Scientist: The target is the DUF4377 domain-containing protein from Nannocystis exedens: MRPRSKPRATSLLVLCLTVLAPACGPKEAQEVVVASRRSPCVGAFPMLCLRYSEDGGEFETTYNYFEGFTHRWGVETRLRYHVEPVADPGADQSDERWIADEIVSEEHDPVGTRYTLGFSNDSPDSGWFVPSGDRLLMLDTEVDCAPELCADVLQRIADGTPFSATFELTADEDVPLRLLSLADK

The starting minibinder is: MKKREKKLFKKFIKKFSKKTGNIDDFTKQEKQILYQIYYSTGEKYKSFEEFLEEIFKEFGLKKKKKK

Folding the sequences together gives this model.
Amino acid sequence: MRPRSKPRATSLLVLCLTVLAPACGPKEAQEVVVASRRSPCVGAFPMLCLRYSEDGGEFETTYNYFEGFTHRWGVETRLRYHVEPVADPGADQSDERWIADEIVSEEHDPVGTRYTLGFSNDSPDSGWFVPSGDRLLMLDTEVDCAPELCADVLQRIADGTPFSATFELTADEDVPLRLLSLADK
Amino acid sequence: MKKREKKLFKKFIKKFSKKTGNIDDFTKQEKQILYQIYYSTGEKYKSFEEFLEEIFKEFGLKKKKKK
């Protein structure tokens, strides 16, 4: 599975020259299903990438987020959005902004649903996981873990070795994941 | 910034209380965490530096200047 590449803004500039002035700028609204889980990915930095599906198709990973939409582990969201071009993008900035317009529906995974995430983790001391009291912080996500599992993760981070981790969804939005097991990759 | 993002960032404010908002004051791990938060806003800020300045203002953290 590969993250979706950034689209180009050239066609949007041509559309604006077609004398549809009231519609110049934002494109027609589009609809996607944003998956209940994210996937580790590496852009300029380690990231948790969204996964989404168009027209009932398979979920694809994307580096883009939706402005105005906050992902929650365990929540599958049908989202209406539109695309705005970025006229003068920076070197690391996308040439498009994806703007959330409406949450059409949400479907919640049952508590206890499992997610297995693969971490490439090919350099020591990455920011994938850091200590957070008696828990771990996986980038923006608090993770509960038994002490020996927390320590095992932190050792793998210190060593820079790839691994996969299986989590279960909790009922606590502030600590949405609990680490269940680790495996070598 | 959304409620959940603010709640998460408040946790990091204690860890960042000695920082100046200068990107060079952050460790590799701190940058990677903050970049995830920045990216999750849908890149509504013009740059990562602009995001950092807004966060420092919003949580009452001032850049320390040599003047």
């Amino acid at each position: 599975m590969r993250p979706r590449s950034k689209p180009r803004a050239t066609s949007l500039l041509v559309l604006c020259l077609t004398v549809l002035a009231p519609a110049c700028g934002p494109k027609e609204a589009q609809e996607v299903v944003v998956a209940s889980r994210r996937s580790p990915c590496v852009g300029a930095f380690p990231m948790l990438c969204l996964r989404y599906s168009e027209d009932g198709g398979e979920f694809e990973t994307t580096y883009n987020y939706f402005e105005g939409f906050t992902h929650r582990w365990g929540v599958e969201t049908r989202l209406r959005y539109h695309v705005e071009p970025v006229a003068d993008p920076g070197a690391d900035q996308s040439d498009e902004r994806w703007i959330a317009d409406e949450i059409v529906s949400e479907e919640h995974d049952p508590v206890g649903t499992r997610y297995t995430l693969g971490f490439s983790n090919d350099s020591p001391d990455s920011g994938w996981f850091v200590p957070s009291g008696d828990r771990l912080l996986m980038l923006d996500t608090e993770v509960d873990c038994a002490p020996e599992l927390c320590a095992d993760v932190l050792q793998r981070i210190a060593d820079g070795t790839p691994f996969s981790a299986t989590f279960e969804l909790t009922a606590d939005e502030d600590v949405p994941l609990r680490l269940l097991s680790l495996a070598d990759k | 910034m959304k409620k959940r993002e603010k709640k998460l960032f408040k946790k990091f404010i204690k860890k960042f209380s000695k920082k100046t908002g200068n990107i060079d004051d952050f460790t590799k791990q701190e940058k990677q965490i903050l970049y995830q938060i920045y990216y999750s806003t849908g890149e509504k800020y013009k740059s990562f530096e602009e995001f950092l300045e807004e966060i420092f203002k919003e949580f009452g953290l001032k850049k320390k200047k040599k003047k």

All structures and binding effects here are computed rather than measured.

Scientist: The binder's Gln29 lies against target residues Asp125 through Gly127 and Val130, hydrogen-bonding to Ser126's backbone, while its Gly42 grazes target Tyr65 through Glu67. Before I order Gln29Val with Gly42Gln, do they hurt binding?

Colleague: Yes, predicted binding suffers badly, with no reliable pose. Valine cannot make that side-chain hydrogen bond, and replacing glycine may strain the binder's loop. We keep the starting design.

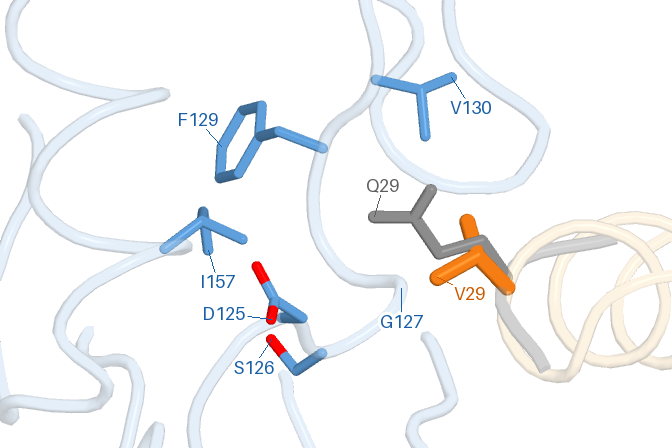
Gln29Val near target Ser126, Gly127 and Val130, with the old side chain gray, the new one orange and target residues blue. Here and below, any dashes link polar atoms that lie close in one sampled model; a bond that most other predictions lack is treated as absent in the text.

Scientist: Binder Leu8 touches target Asp140, and binder Lys44 touches target Glu67. Do Leu8Asn and Lys44Asp weaken or strengthen binding?

Colleague: They are predicted to weaken it greatly, leaving the pose uncertain. Aspartate may repel the target's Glu67, and asparagine gives up hydrophobic packing. Neither stays.

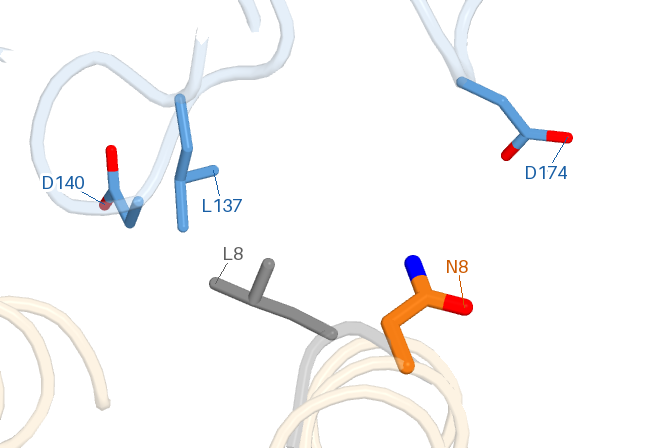
Leu8Asn, overlaid on the earlier pose, near target Leu137 and Asp140.

Scientist: Binder Phe12 has no consistent target contact. Binder Gln36 meets target Leu48, Leu139 and Asp140, hydrogen-bonding to Tyr65 and Leu48's backbone. Does Phe12Leu with Gln36Thr gain affinity?

Colleague: No, predicted affinity drops sharply, and no dependable pose emerges. Threonine is probably too short for those bonds, though Phe12Leu could also disturb the binder's fold.

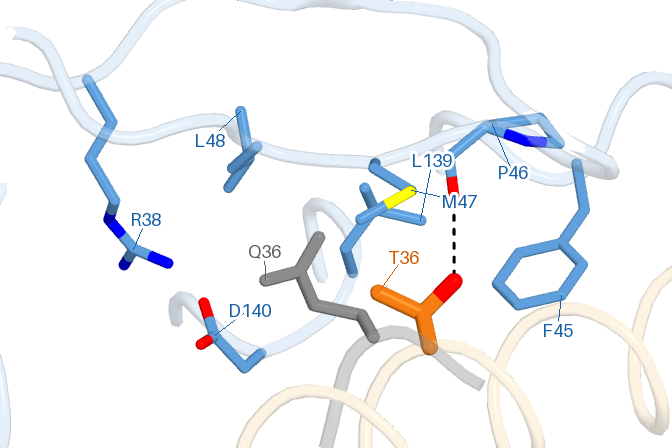
Gln36Thr near target Leu48, Leu139 and Asp140.

Scientist: Binder Lys7 forms a salt bridge with target Asp174. Binder Tyr39 contacts target Met47, Tyr63 and Tyr65, bonding to Tyr63's backbone. What happens with Lys7Met and Tyr39Trp?

Colleague: Predicted binding gets weaker, without a trustworthy pose. Methionine lacks the charge, and tryptophan is bulkier and has no hydroxyl, so either could be responsible.

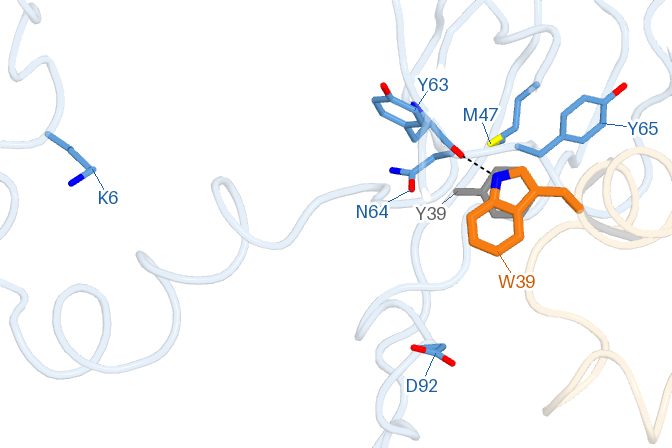
Tyr39Trp near target Met47, Tyr63 and Tyr65.

Scientist: Binder Gln32 rests on target Phe45, Pro46 and Gly127, bonding to that glycine's backbone, and binder Lys44 still meets target Glu67. Would Gln32Ala and Lys44Arg strengthen the grip?

Colleague: Yes, the modelled grip strengthens, and this becomes the working design. Ala32 sits against target Pro46 and Gly127, while Arg44 only brushes target Glu67 and Gln93. Binder Lys31 now reaches target Phe45, and binder Tyr45 and Lys46 bond to target Gln93 and Asp88. Alanine may let the second helix settle closer, though the substitutions share the credit.

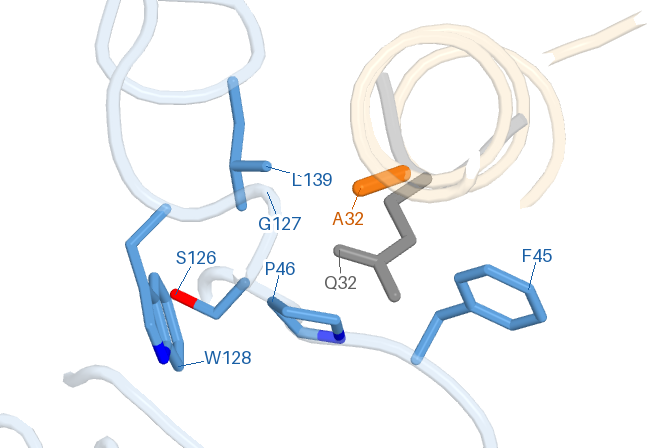
Gln32Ala near target Phe45, Pro46 and Gly127.

Scientist: Binder Ile13 makes no lasting target contact, while binder Lys28 touches target Asp125 and bonds to Pro124's backbone. Before I order Ile13Leu with Lys28Tyr, do they hurt binding?

Colleague: No, they are predicted to help, and both join the working design. Leu13 stays off the interface, but Tyr28 covers target Phe45, Pro46 and Ser126, a partly hydrophobic patch that plausibly suits a ring. The binder's Lys15 also gains a salt bridge to target Glu142, while its Lys7 and Lys11 lose theirs.

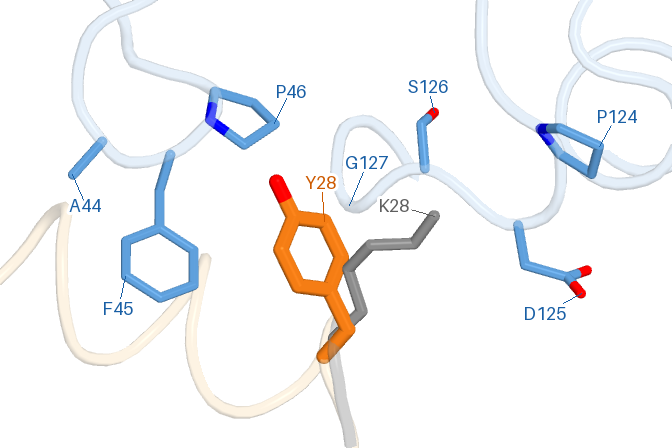
Lys28Tyr near target Phe45, Pro46 and Ser126.

Scientist: Binder Ala32 now contacts target Phe45 and Gly127, and binder Ser47 skims target Asp92. Do Ala32Gln and Ser47Val weaken or strengthen binding?

Colleague: Predicted binding weakens considerably, so we drop both. Gln32 recovers its hydrogen bond and Val47 hardly meets the target. However, binder Tyr28 loses target Pro46 and Ser126, and binder Lys31 loses target Phe45. The longer side chain may be crowding its neighbors away.

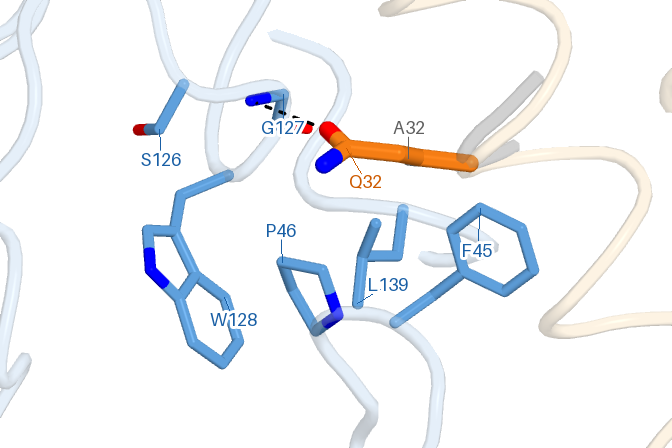
Ala32Gln near target Phe45, Pro46 and Gly127.

Scientist: Binder Ser40 rests against target Tyr65. Is Ser40Gln a gain-of-affinity substitution?

Colleague: Yes, predicted affinity improves, and it enters the working design. Gln40 keeps that contact and hydrogen-bonds to target Arg38, which serine was probably too short to reach. Binder Tyr39 also gains a bond to target Leu50's backbone, although binder Gln36 loses its bond to target Tyr65.

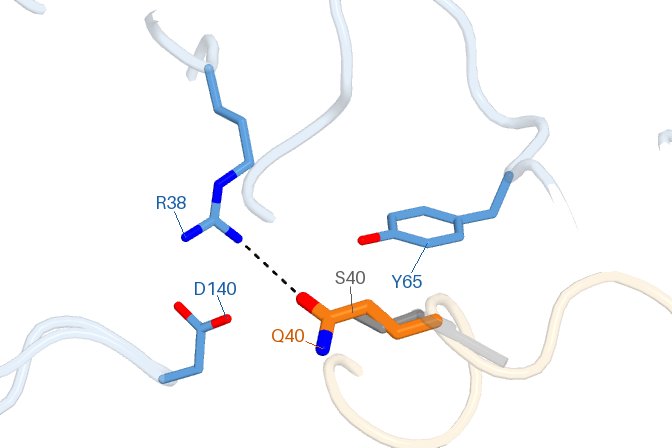
Ser40Gln near target Arg38, Tyr65 and Asp140.

Scientist: With binder Gln40 spanning target Arg38 and Tyr65, what happens if we go with Gln40Phe?

Colleague: Predicted binding is roughly unchanged, so glutamine stays. Phe40 lies against target Arg38, Tyr65 and Asp140, and binder Arg4 gains hydrogen bonds. These contacts apparently offset the lost bond, suggesting that reach matters more here than polarity.

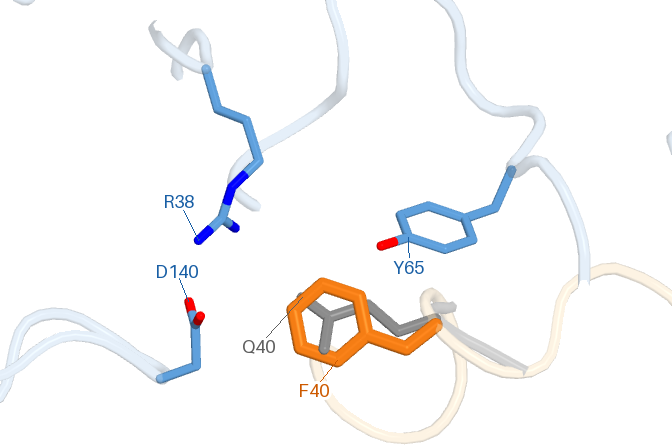
Gln40Phe near target Arg38, Tyr65 and Asp140.

Scientist: In the binder's loop, Glu43 contacts target Gln93, Ser94 and Arg97, and Lys46 bonds to target Asp88's backbone. Would Glu43Tyr and Lys46Pro strengthen the grip?

Colleague: No, modelled binding stays about level, and neither is kept. Tyr43 retains a backbone bond to target Gln93 and adds a bond to target Tyr63's backbone, while Pro46 only skirts the target. Gains and losses may cancel.

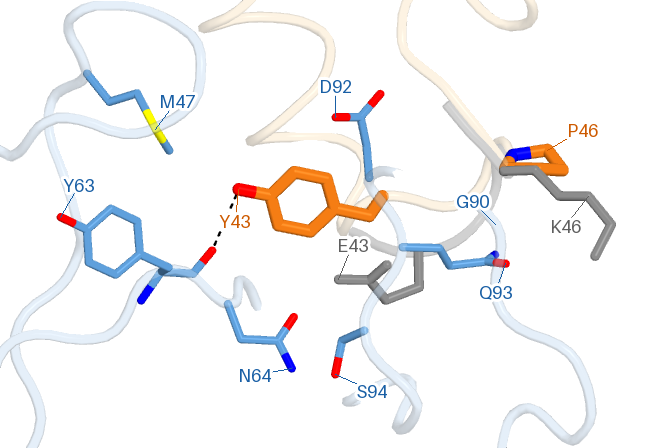
Glu43Tyr and Lys46Pro near target Tyr63, Asp92 and Gln93.

Scientist: Binder Phe16 leans on target Val130 and Leu137, and binder Glu43 still meets target Gln93, Ser94 and Arg97. Before I order Phe16Ile with Glu43Lys, do they hurt binding?

Colleague: Yes, predicted binding suffers. Ile16 loses steady contact, and Lys43 trades the old contacts for a salt bridge to target Asp92. Since the candidate with Tyr43 held level, I suspect the lost hydrophobic packing, though lysine's charge could contribute.

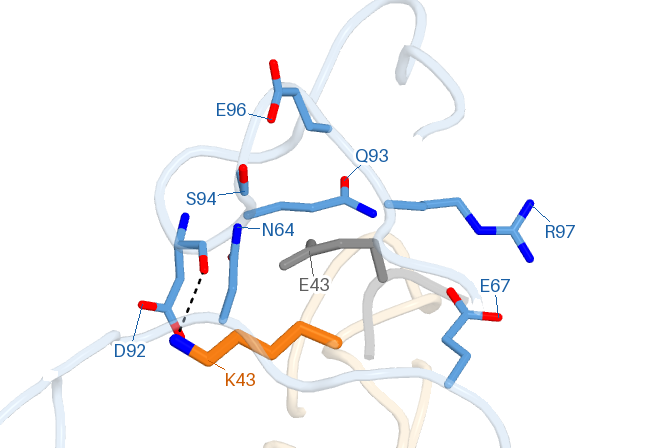
Glu43Lys near target Asp92, Gln93, Ser94 and Arg97.

Scientist: Binder Tyr28 covers target Phe45, Pro46, Ser126 and Gly127, and binder Ala32 also touches that Phe45 and Gly127. Do Tyr28Phe and Ala32Met weaken or strengthen binding?

Colleague: They weaken it greatly in the predictions. Met32 contacts target Phe45 and Pro46, but Phe28 is left grazing target Asp125 and Ser126, and binder Lys31 again loses target Phe45. This resembles the candidate that restored Gln32, pointing to crowding, although the missing hydroxyl may matter too.

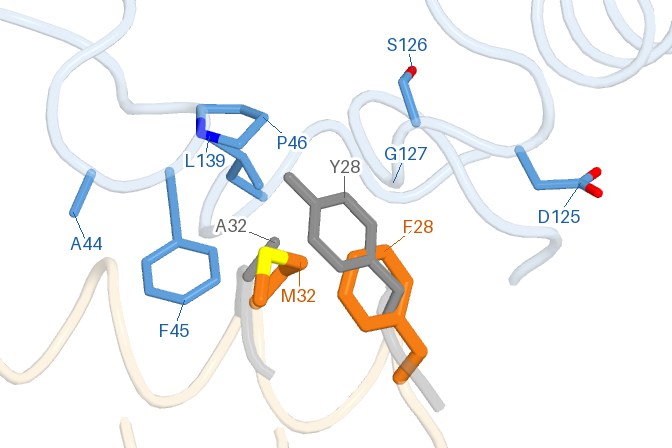
Tyr28Phe and Ala32Met near target Phe45, Pro46 and Ser126.

Scientist: The working design still has Tyr28 on that patch and Arg44 against target Glu67. Does Tyr28Arg with Arg44Ile gain affinity?

Colleague: No, predicted affinity falls. Ile44 still touches target Glu67, but Arg28 leaves the patch and hydrogen-bonds to target Ser123. That bond probably cannot replace the ring's packing, and losing the positive charge at 44 may add to the cost.

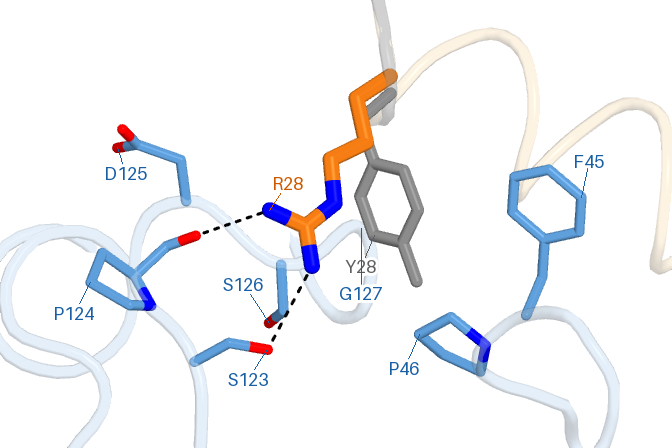
Tyr28Arg near target Phe45, Pro46 and Ser123.

Scientist: Binder Tyr39 now nestles among target Met47, Cys49 and Tyr63 through Tyr65, bonding to the backbones of Leu50, Thr62 and Asn64. Binder Gln40 meets target Arg38 and Tyr65. What happens with Tyr39Leu and Gln40Asn?

Colleague: Predicted binding gets much weaker, and the pose shifts. Leu39 keeps only target Met47 and Tyr65. Asn40 loses target Arg38 and bonds to Thr70, His71 and Asp140 instead. Losing tyrosine's ring and hydroxyl likely removes an anchor, though asparagine's shorter reach could also count.

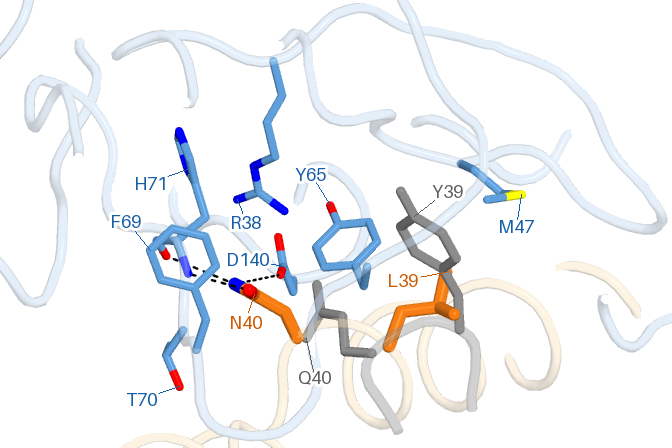
Tyr39Leu and Gln40Asn near target Arg38, Met47, Tyr65 and Asp140.

Scientist: Binder Lys31 lies against target Phe45. Would Lys31Gln strengthen the grip?

Colleague: No, predicted binding stays roughly where it was, so lysine remains. Gln31 makes the same contact, suggesting that the side chain's carbon stem matters more than its charge.

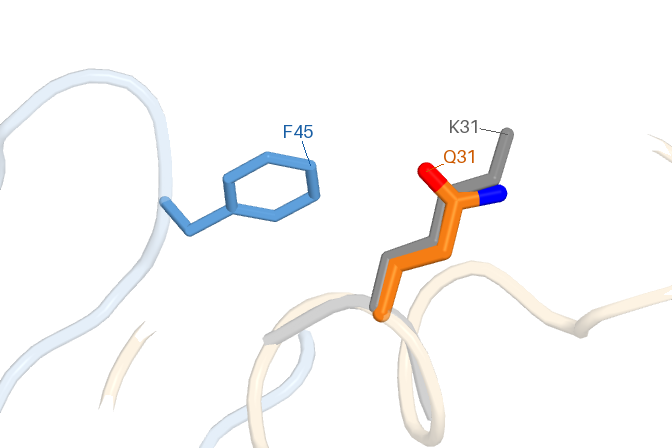
Lys31Gln beside target Phe45.

Scientist: Which design comes out best overall?

Colleague: The working design with Ile13Leu, Lys28Tyr, Gln32Ala, Ser40Gln and Lys44Arg, predicted to bind far better than the start: MKKREKKLFKKFLKKFSKKTGNIDDFTYQEKAILYQIYYQTGERYKSFEEFLEEIFKEFGLKKKKKK

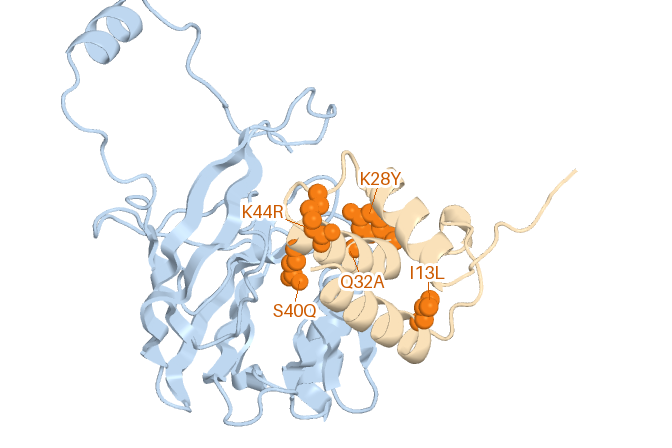
The final complex, with the target pale blue, the binder pale orange and the changed side chains as orange spheres.

Scientist: So what does this target want from a binder?

Colleague: The predictions favor an interface built around the binder's second helix. They favor Tyr28 over target Phe45 and Pro46, with a small residue at 32 to leave room. Tyr39 and the glutamines at 29 and 36 supply hydrogen bonds to the target's backbone. Position 40 suits glutamine or phenylalanine, both able to reach target Arg38, while 31 accepts lysine or glutamine. From the first helix, Phe16 covers target Val130 and Leu137, and Lys15 pairs with target Glu142.

They disfavor long side chains at 32, shorter ones at 29 or 36, replacing either tyrosine, shrinking Phe16, and placing an acid at 44 beside target Glu67. Those warnings all come from paired substitutions, so the blame on any single position remains an inference.